# Exploring a minibinder for Spo0E

Our target is sporulation protein Spo0E from Paenibacillus.

Target sequence: MHYTQERDSVREVSVIDSLEHKINELRKKLTEIVQIKGGFADEEVIRISQQLDTYIVQMQSRQEKRKNQ

Starting binder sequence: MKKEANIFLLEIYLENFELLLEDAKKTKKNKGEEERRKEFKKSFKFAAWLYGQVKKVMNSSGIYDGLTEEEAKELKELFKEITEIHYENMEIMQ

The predicted pose of the binder on its target:
């Protein structure tokens, strides 16, 4: 039991770091595409914004689990 | 991650609301009434959805648990700023 909890904790930190990287990548992409497409009425801009939000939701959910442990 | 996670997330939402506001101002200034109305119909729906996502983060159980007083203050200030920008967006897009 104790050995599996330490390994799971290291793996969870890696997942959160990976999510942070994905989020930062999409933030850059969103800023660029807004300028190219001319704003938030554009379907591609909205799609990327919603994709970014899916990673945001995942990050919050995983941080909530860490706090409850 | 060194920064508190919900502060990091709200900073991202704030960036998106700032981009949305700048876009709304450009559209109002630079486009004719018909094109402006078509764009704002879409942008208004998106802004409402995005603000709903911010509220979901802020309504999360135990959102203040483990925060310093400074972190709790910063999170509240970020949410207030996002809310103010959102209402400005809604006013422009109406």

Every structure and every effect on binding we discuss comes from computational prediction, and none has been measured in a laboratory.

## 1. L20Y and D65Q

We begin with the starting binder as the running best. Its L20 rests on target F40, and its loop residue D65 just grazes target K67. A note on L20Y with D65Q: predicted affinity falls sharply. No reliable bound structure emerges. Tyrosine may be too bulky here, but we can't separate the two mutations.

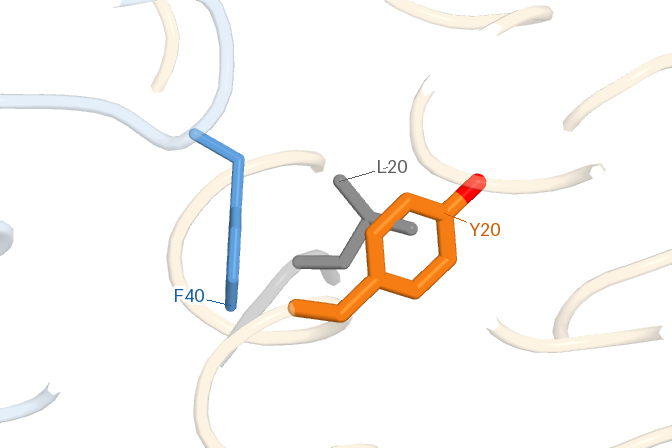
L20Y beside target F40, with the old side chain gray, the new one orange and the target's residues blue. Only one of the repeated predictions is pictured each time, with dashes for its possible hydrogen bonds; only those that persist from model to model count as bonds in the text.

## 2. M1N

Binder M1, just ahead of helix 1, lies against target E20 and M59. Following M1N, the binder is predicted to bind far more weakly. Its placement becomes uncertain, perhaps because short, polar asparagine can't replace methionine's greasy reach.

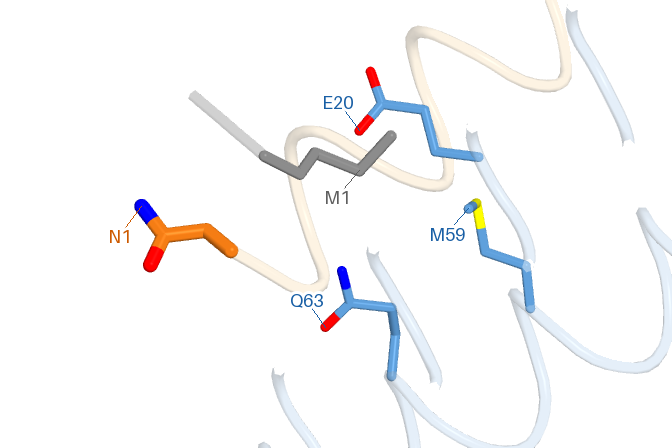
M1N overlaid on the earlier pose, with target E20, M59 and Q63.

## 3. N6T

In helix 1, binder N6 hydrogen-bonds to target Q60. N6T: a much worse binder, by prediction. We get no dependable complex to inspect, but threonine's hydroxyl may not reach where the amide does.

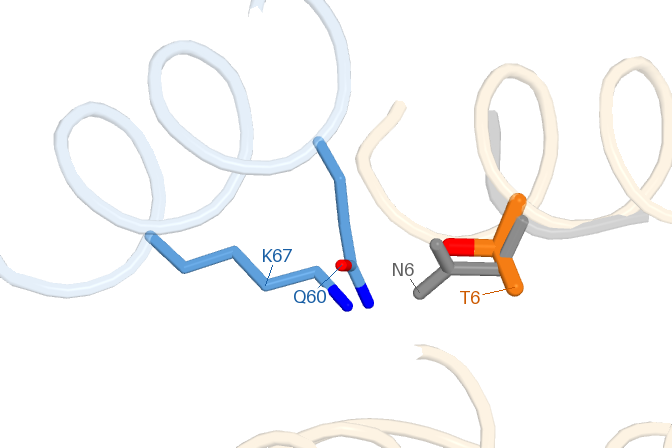
N6T superimposed on the earlier pose, near target Q60 and K67.

## 4. L19K and L20I

Let's talk about L19K with L20I, which replaces two helix 1 leucines touching target F40. The pair badly hurts predicted binding and leaves no convincing pose. Either a charge beside the aromatic ring or isoleucine's different branching could be responsible.

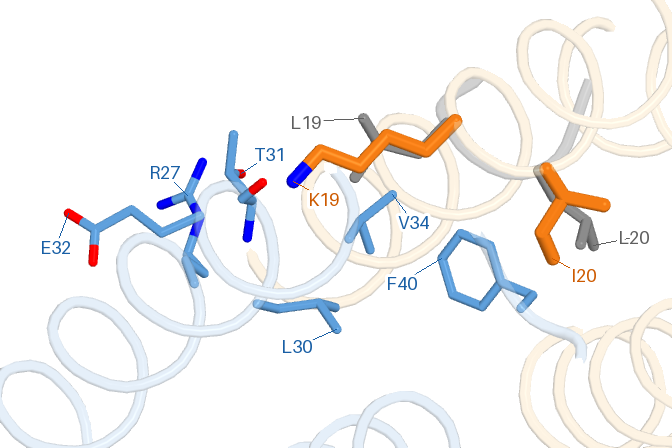
L19K and L20I on the earlier pose, among target R27, L30, T31, E32, V34 and F40.

## 5. Y13T

Binder Y13, in helix 1, hydrogen-bonds to target D53 and leans on target I56. Y13T is likely a large setback for predicted binding. The modelled complex becomes unreliable, presumably because threonine is too short for either job.

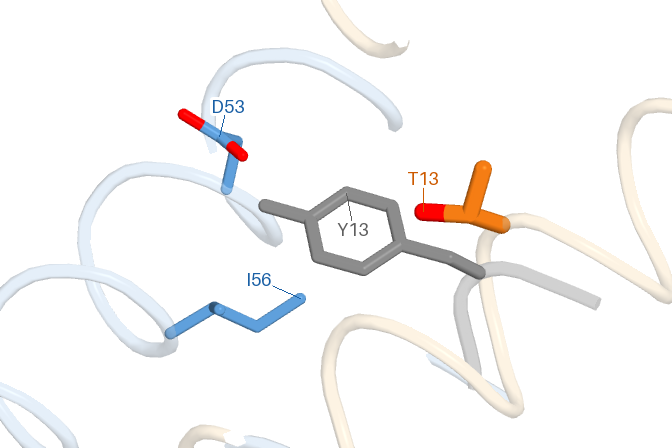
Y13T placed on the earlier pose, facing target D53 and I56.

## 6. W49N

Over in helix 2, binder W49 covers target Q50 and D53. We evaluate W49N, and this design is predicted to bind far more weakly than the running best. It has no clear docking position, which suggests that the broad ring supplies important packing.

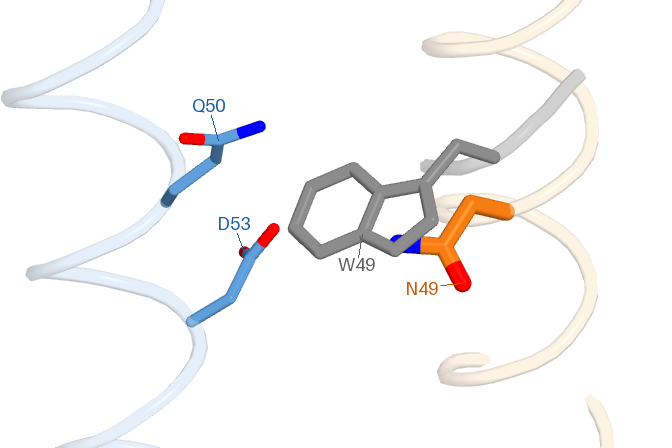
W49N beside target Q50 and D53.

## 7. L9E

Binder L9 reaches from helix 1 to target I56, M59 and Q60. Our note on L9E is that it greatly weakens computed affinity. No trustworthy pose results, plausibly because burying a carboxylate against isoleucine and methionine is costly.

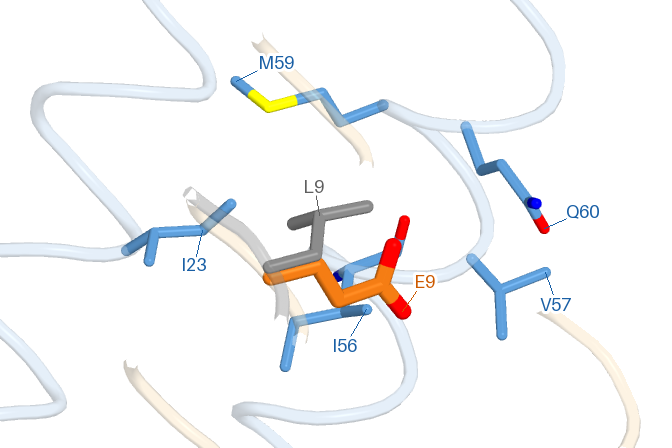
L9E overlaid on the earlier pose, with target I23, I56, V57, M59 and Q60.

## 8. K42Y

Binder K42, in helix 2, touches A41 in a target loop. Following K42Y, we expect much weaker binding. The binder's position is left uncertain. A rigid ring may fit less easily than flexible lysine, though the original contact hardly explains so large an effect.

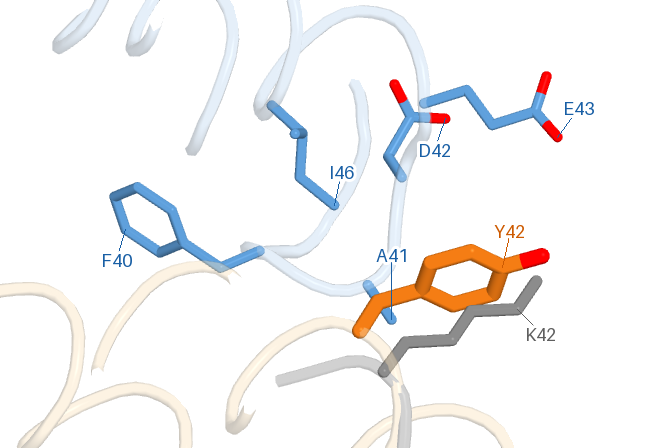
K42Y on the earlier pose, near target F40, A41, D42, E43 and I46.

## 9. Q53K

The binder's Q53, in helix 2, touches and hydrogen-bonds to the target's D53. Q53K: a worse binder in the prediction. Lysine stays against that aspartate and forms a salt bridge, but binder N6 loses its hydrogen bond to target Q60. The new charge pair apparently doesn't make up for the lost bonds.

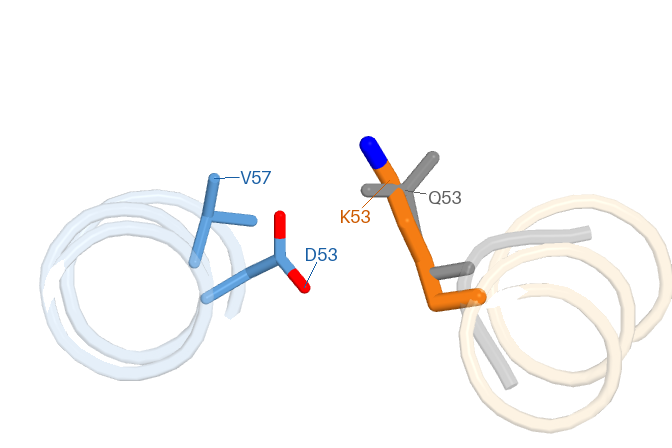
Q53K with target D53 and V57.

## 10. M1N and I63E

Let's talk about M1N with I63E. Binder M1 contacts target E20 and M59, while I63, in a binder loop, only brushes target K67. The combination severely hurts predicted binding, and no credible complex forms. Since M1N alone also does this, we learn little about I63E.

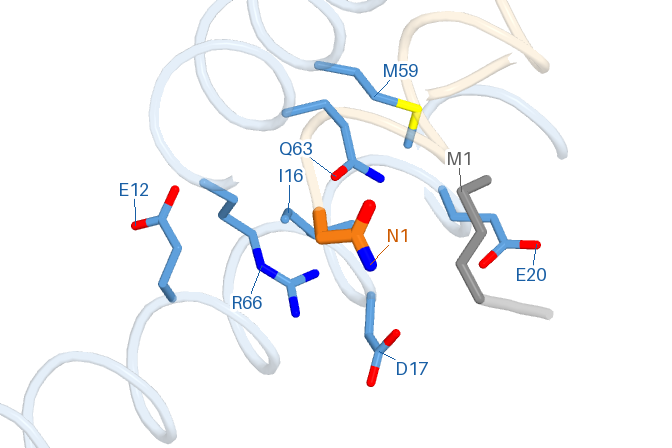
M1N superimposed on the earlier pose, with target E12, I16, D17, E20, M59, Q63 and R66.

## 11. L20V

We return to binder L20 and its partner, target F40. L20V is likely a major setback, says the prediction, with no settled pose. Valine is still hydrophobic, so leucine's length, shape or greater liking for helices probably matters. That fits the designs containing tyrosine and isoleucine here, too.

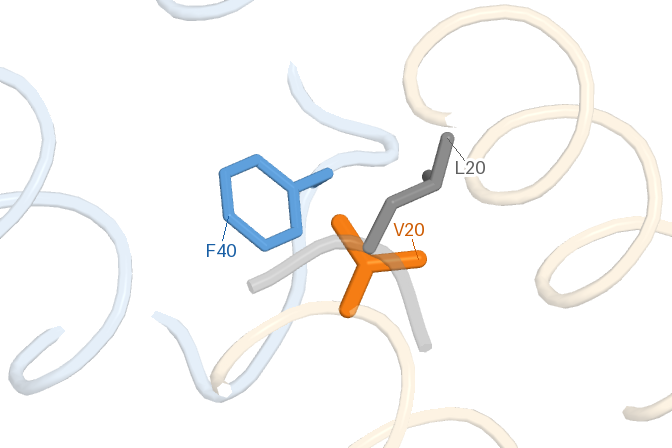
L20V next to target F40.

## 12. A5P and L9F

Early in helix 1, binder A5 touches target Q63, and binder L9 meets target I56, M59 and Q60. We evaluate A5P with L9F, and this design is predicted to bind more strongly than the running best. Both mutations carry forward.

The new residues keep the same partners. Elsewhere, binder N16 gains a hydrogen bond to target S49, and binder L19 reaches target L30. Phenylalanine may fill its hydrophobic site more fully, and proline can suit a helix's first turn, but we can't credit either alone.

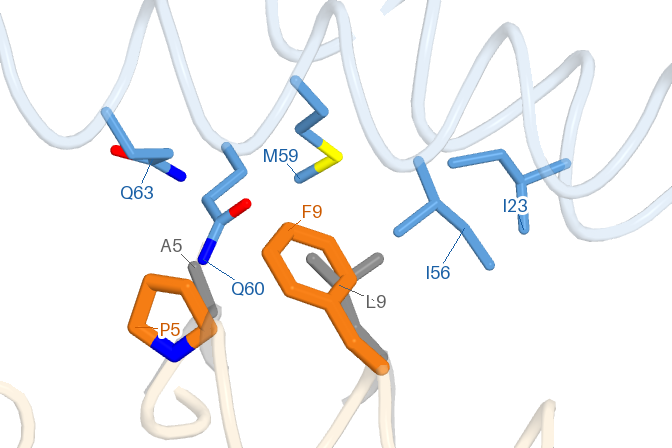
L9F and A5P with target I23, I56, M59, Q60 and Q63.

## 13. N16Q

Binder N16, midway along helix 1, now hydrogen-bonds to target S49. A note on N16Q: it improves predicted affinity and joins the running best. Glutamine keeps that bond and also touches target L30, which binder L19 gives up. Its extra methylene seems to let one side chain provide both packing and a polar contact.

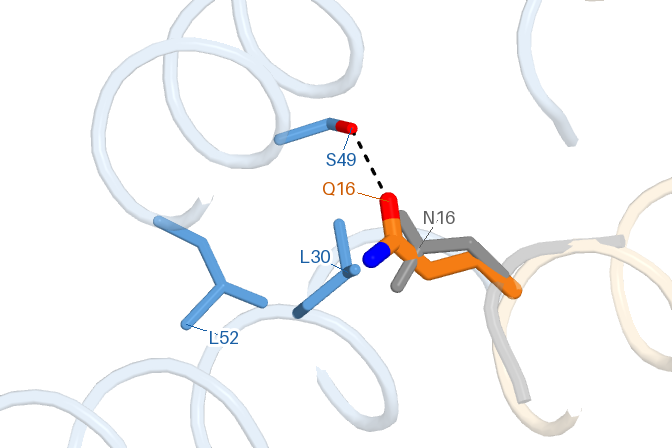
N16Q among target L30, S49 and L52.

## 14. F9L and I12T

Binder F9 lies against target I56, M59 and Q60. One turn along, binder I12 nestles among target I23, R27, L52 and I56. Following F9L and I12T, the binder is predicted to bind about as strongly as before, so we keep the running best.

Leucine retains phenylalanine's partners, while threonine keeps only target R27 and L52. Meanwhile, binder M1 gains contact with target I16 and a backbone hydrogen bond to target D17, and binder F8 meets target N24. Those gains may offset the lost packing.

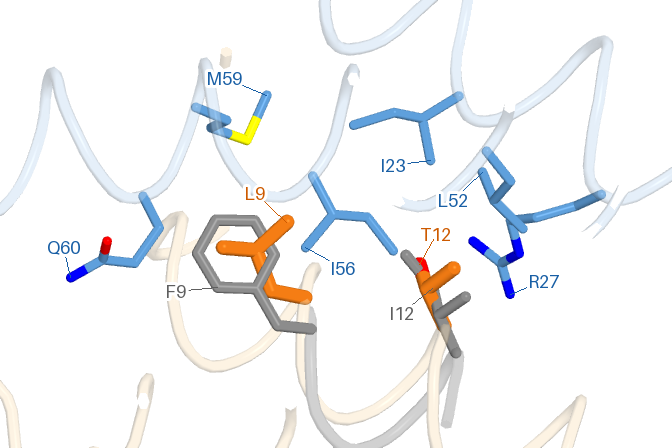
I12T and F9L with target I23, R27, L52, I56, M59 and Q60.

## 15. Y13S

Binder Y13 still bonds to target D53 and rests against target I56. Y13S: a far worse binder, as computed, with no reliable placement. As with threonine, a hydroxyl seems insufficient without the ring that positions it.

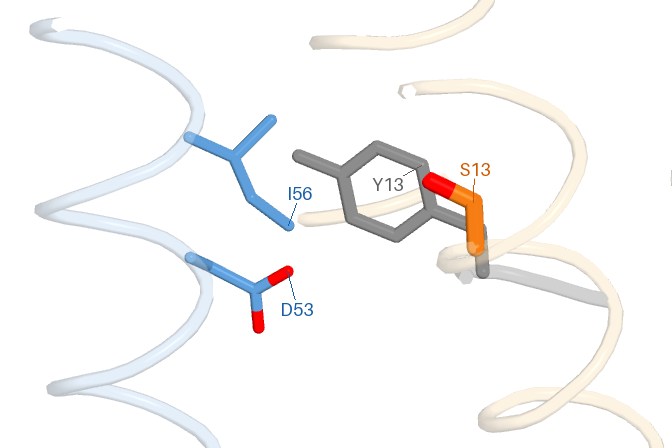
Y13S facing target D53 and I56.

## 16. Q16K and V57G

Let's talk about Q16K with V57G. Binder Q16 touches target L30 and bonds to target S49, while binder V57, in helix 2, now only skims target Q60. The pair greatly hurts modelled binding and leaves the pose unresolved. Lysine may bury a charge, or glycine may loosen the helix, and we can't tell which matters.

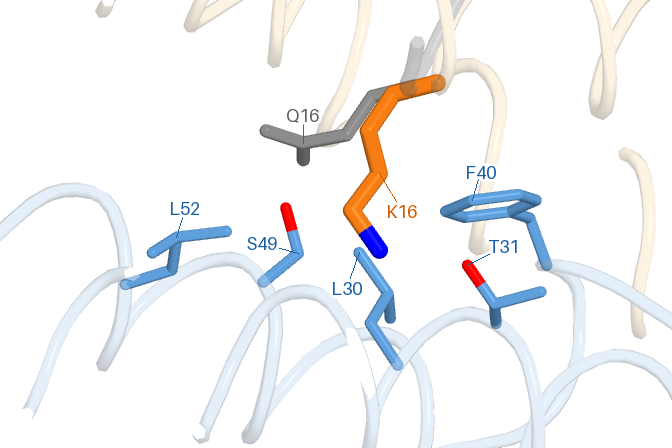
Q16K overlaid on the earlier pose, with target L30, T31, F40, S49 and L52.

## 17. P5R

Binder P5 sits against target Q63. P5R is likely a setback for predicted affinity. Arginine keeps that contact and adds target I16 and M59, but it comes close to the positively charged target R66, and binder F8 loses touch with target M59. Repulsion and displaced packing may outweigh the added contacts.

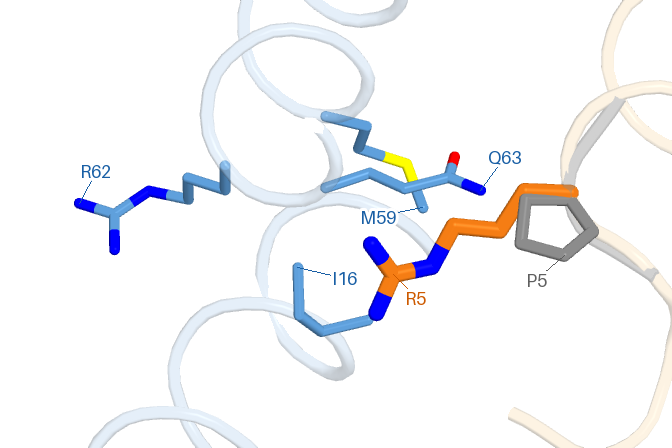
P5R near target I16, M59, R62 and Q63.

## 18. L19V and F46R

Binder L19 touches target F40, and binder F46, in helix 2, contacts target F40, I46 and S49. We evaluate L19V with F46R, and this design is expected to bind more weakly than the running best.

Valine touches target V34 and F40. Arginine keeps target F40 and S49, hydrogen-bonds to that serine and forms a salt bridge with target D53, but loses target I46. Binder Y13 switches its hydrogen bond from target D53 to Q60, binder I12 loses target L52, and binder W49 loses target Q50. Arginine may be disrupting the network around the aspartate, though valine could contribute to the loss.

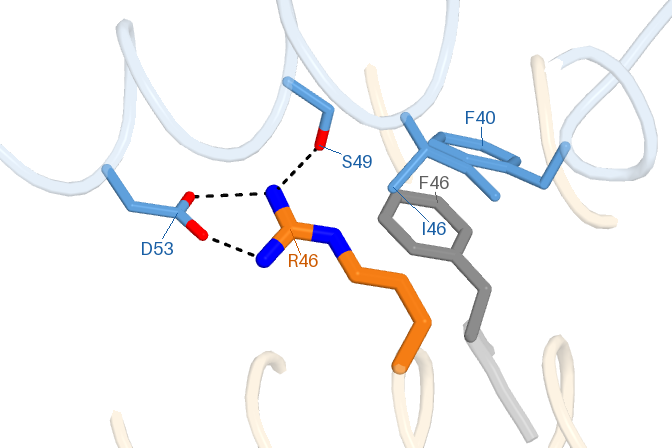
F46R with target F40, I46, S49 and D53.

## The best design

Our overall best is design 13, carrying A5P, L9F and N16Q. It is predicted to bind far better than the start, and its interface is modelled with confidence.

Final sequence: MKKEPNIFFLEIYLEQFELLLEDAKKTKKNKGEEERRKEFKKSFKFAAWLYGQVKKVMNSSGIYDGLTEEEAKELKELFKEITEIHYENMEIMQ

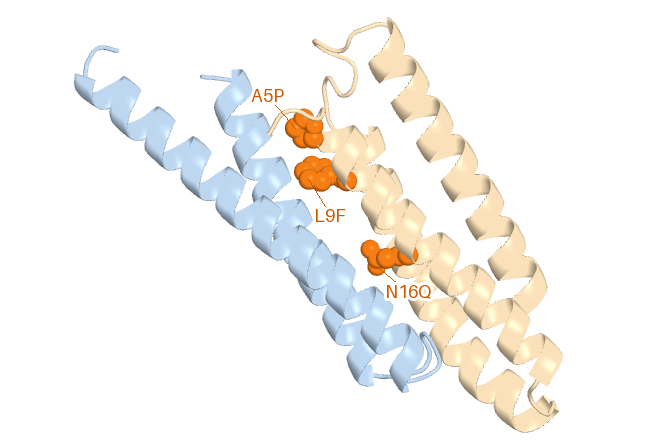
The whole final complex, with the target pale blue, the binder pale orange and side chains that differ from the start as orange spheres.

## What this target wants

So what do the predictions favor? Along binder helix 1, they favor hydrophobic side chains at 8, 9 and 12, covering target I23, L52, I56 and M59, with methionine at 1 alongside. Proline at 5 and phenylalanine at 9 do well together, although leucine at 9 with threonine at 12 is tolerated. Around target F40, the preferred binder residues are L19, L20 and F46, with K42 beside target A41.

The favored polar groups often pack as well as bond. Binder Q16 spans target L30 and S49, and binder Y13 and Q53 hydrogen-bond to target D53, which binder W49 also covers. Binder N6 supplies an amide for target Q60.

The predictions argue against shortening binder residues 1, 13, 20 or 49, and against threonine at 6, glutamate at 9, tyrosine at 42 or positive charge near target R66. They also favor keeping the neutral partners of target D53, since both designs that give it a salt bridge are predicted to bind more weakly.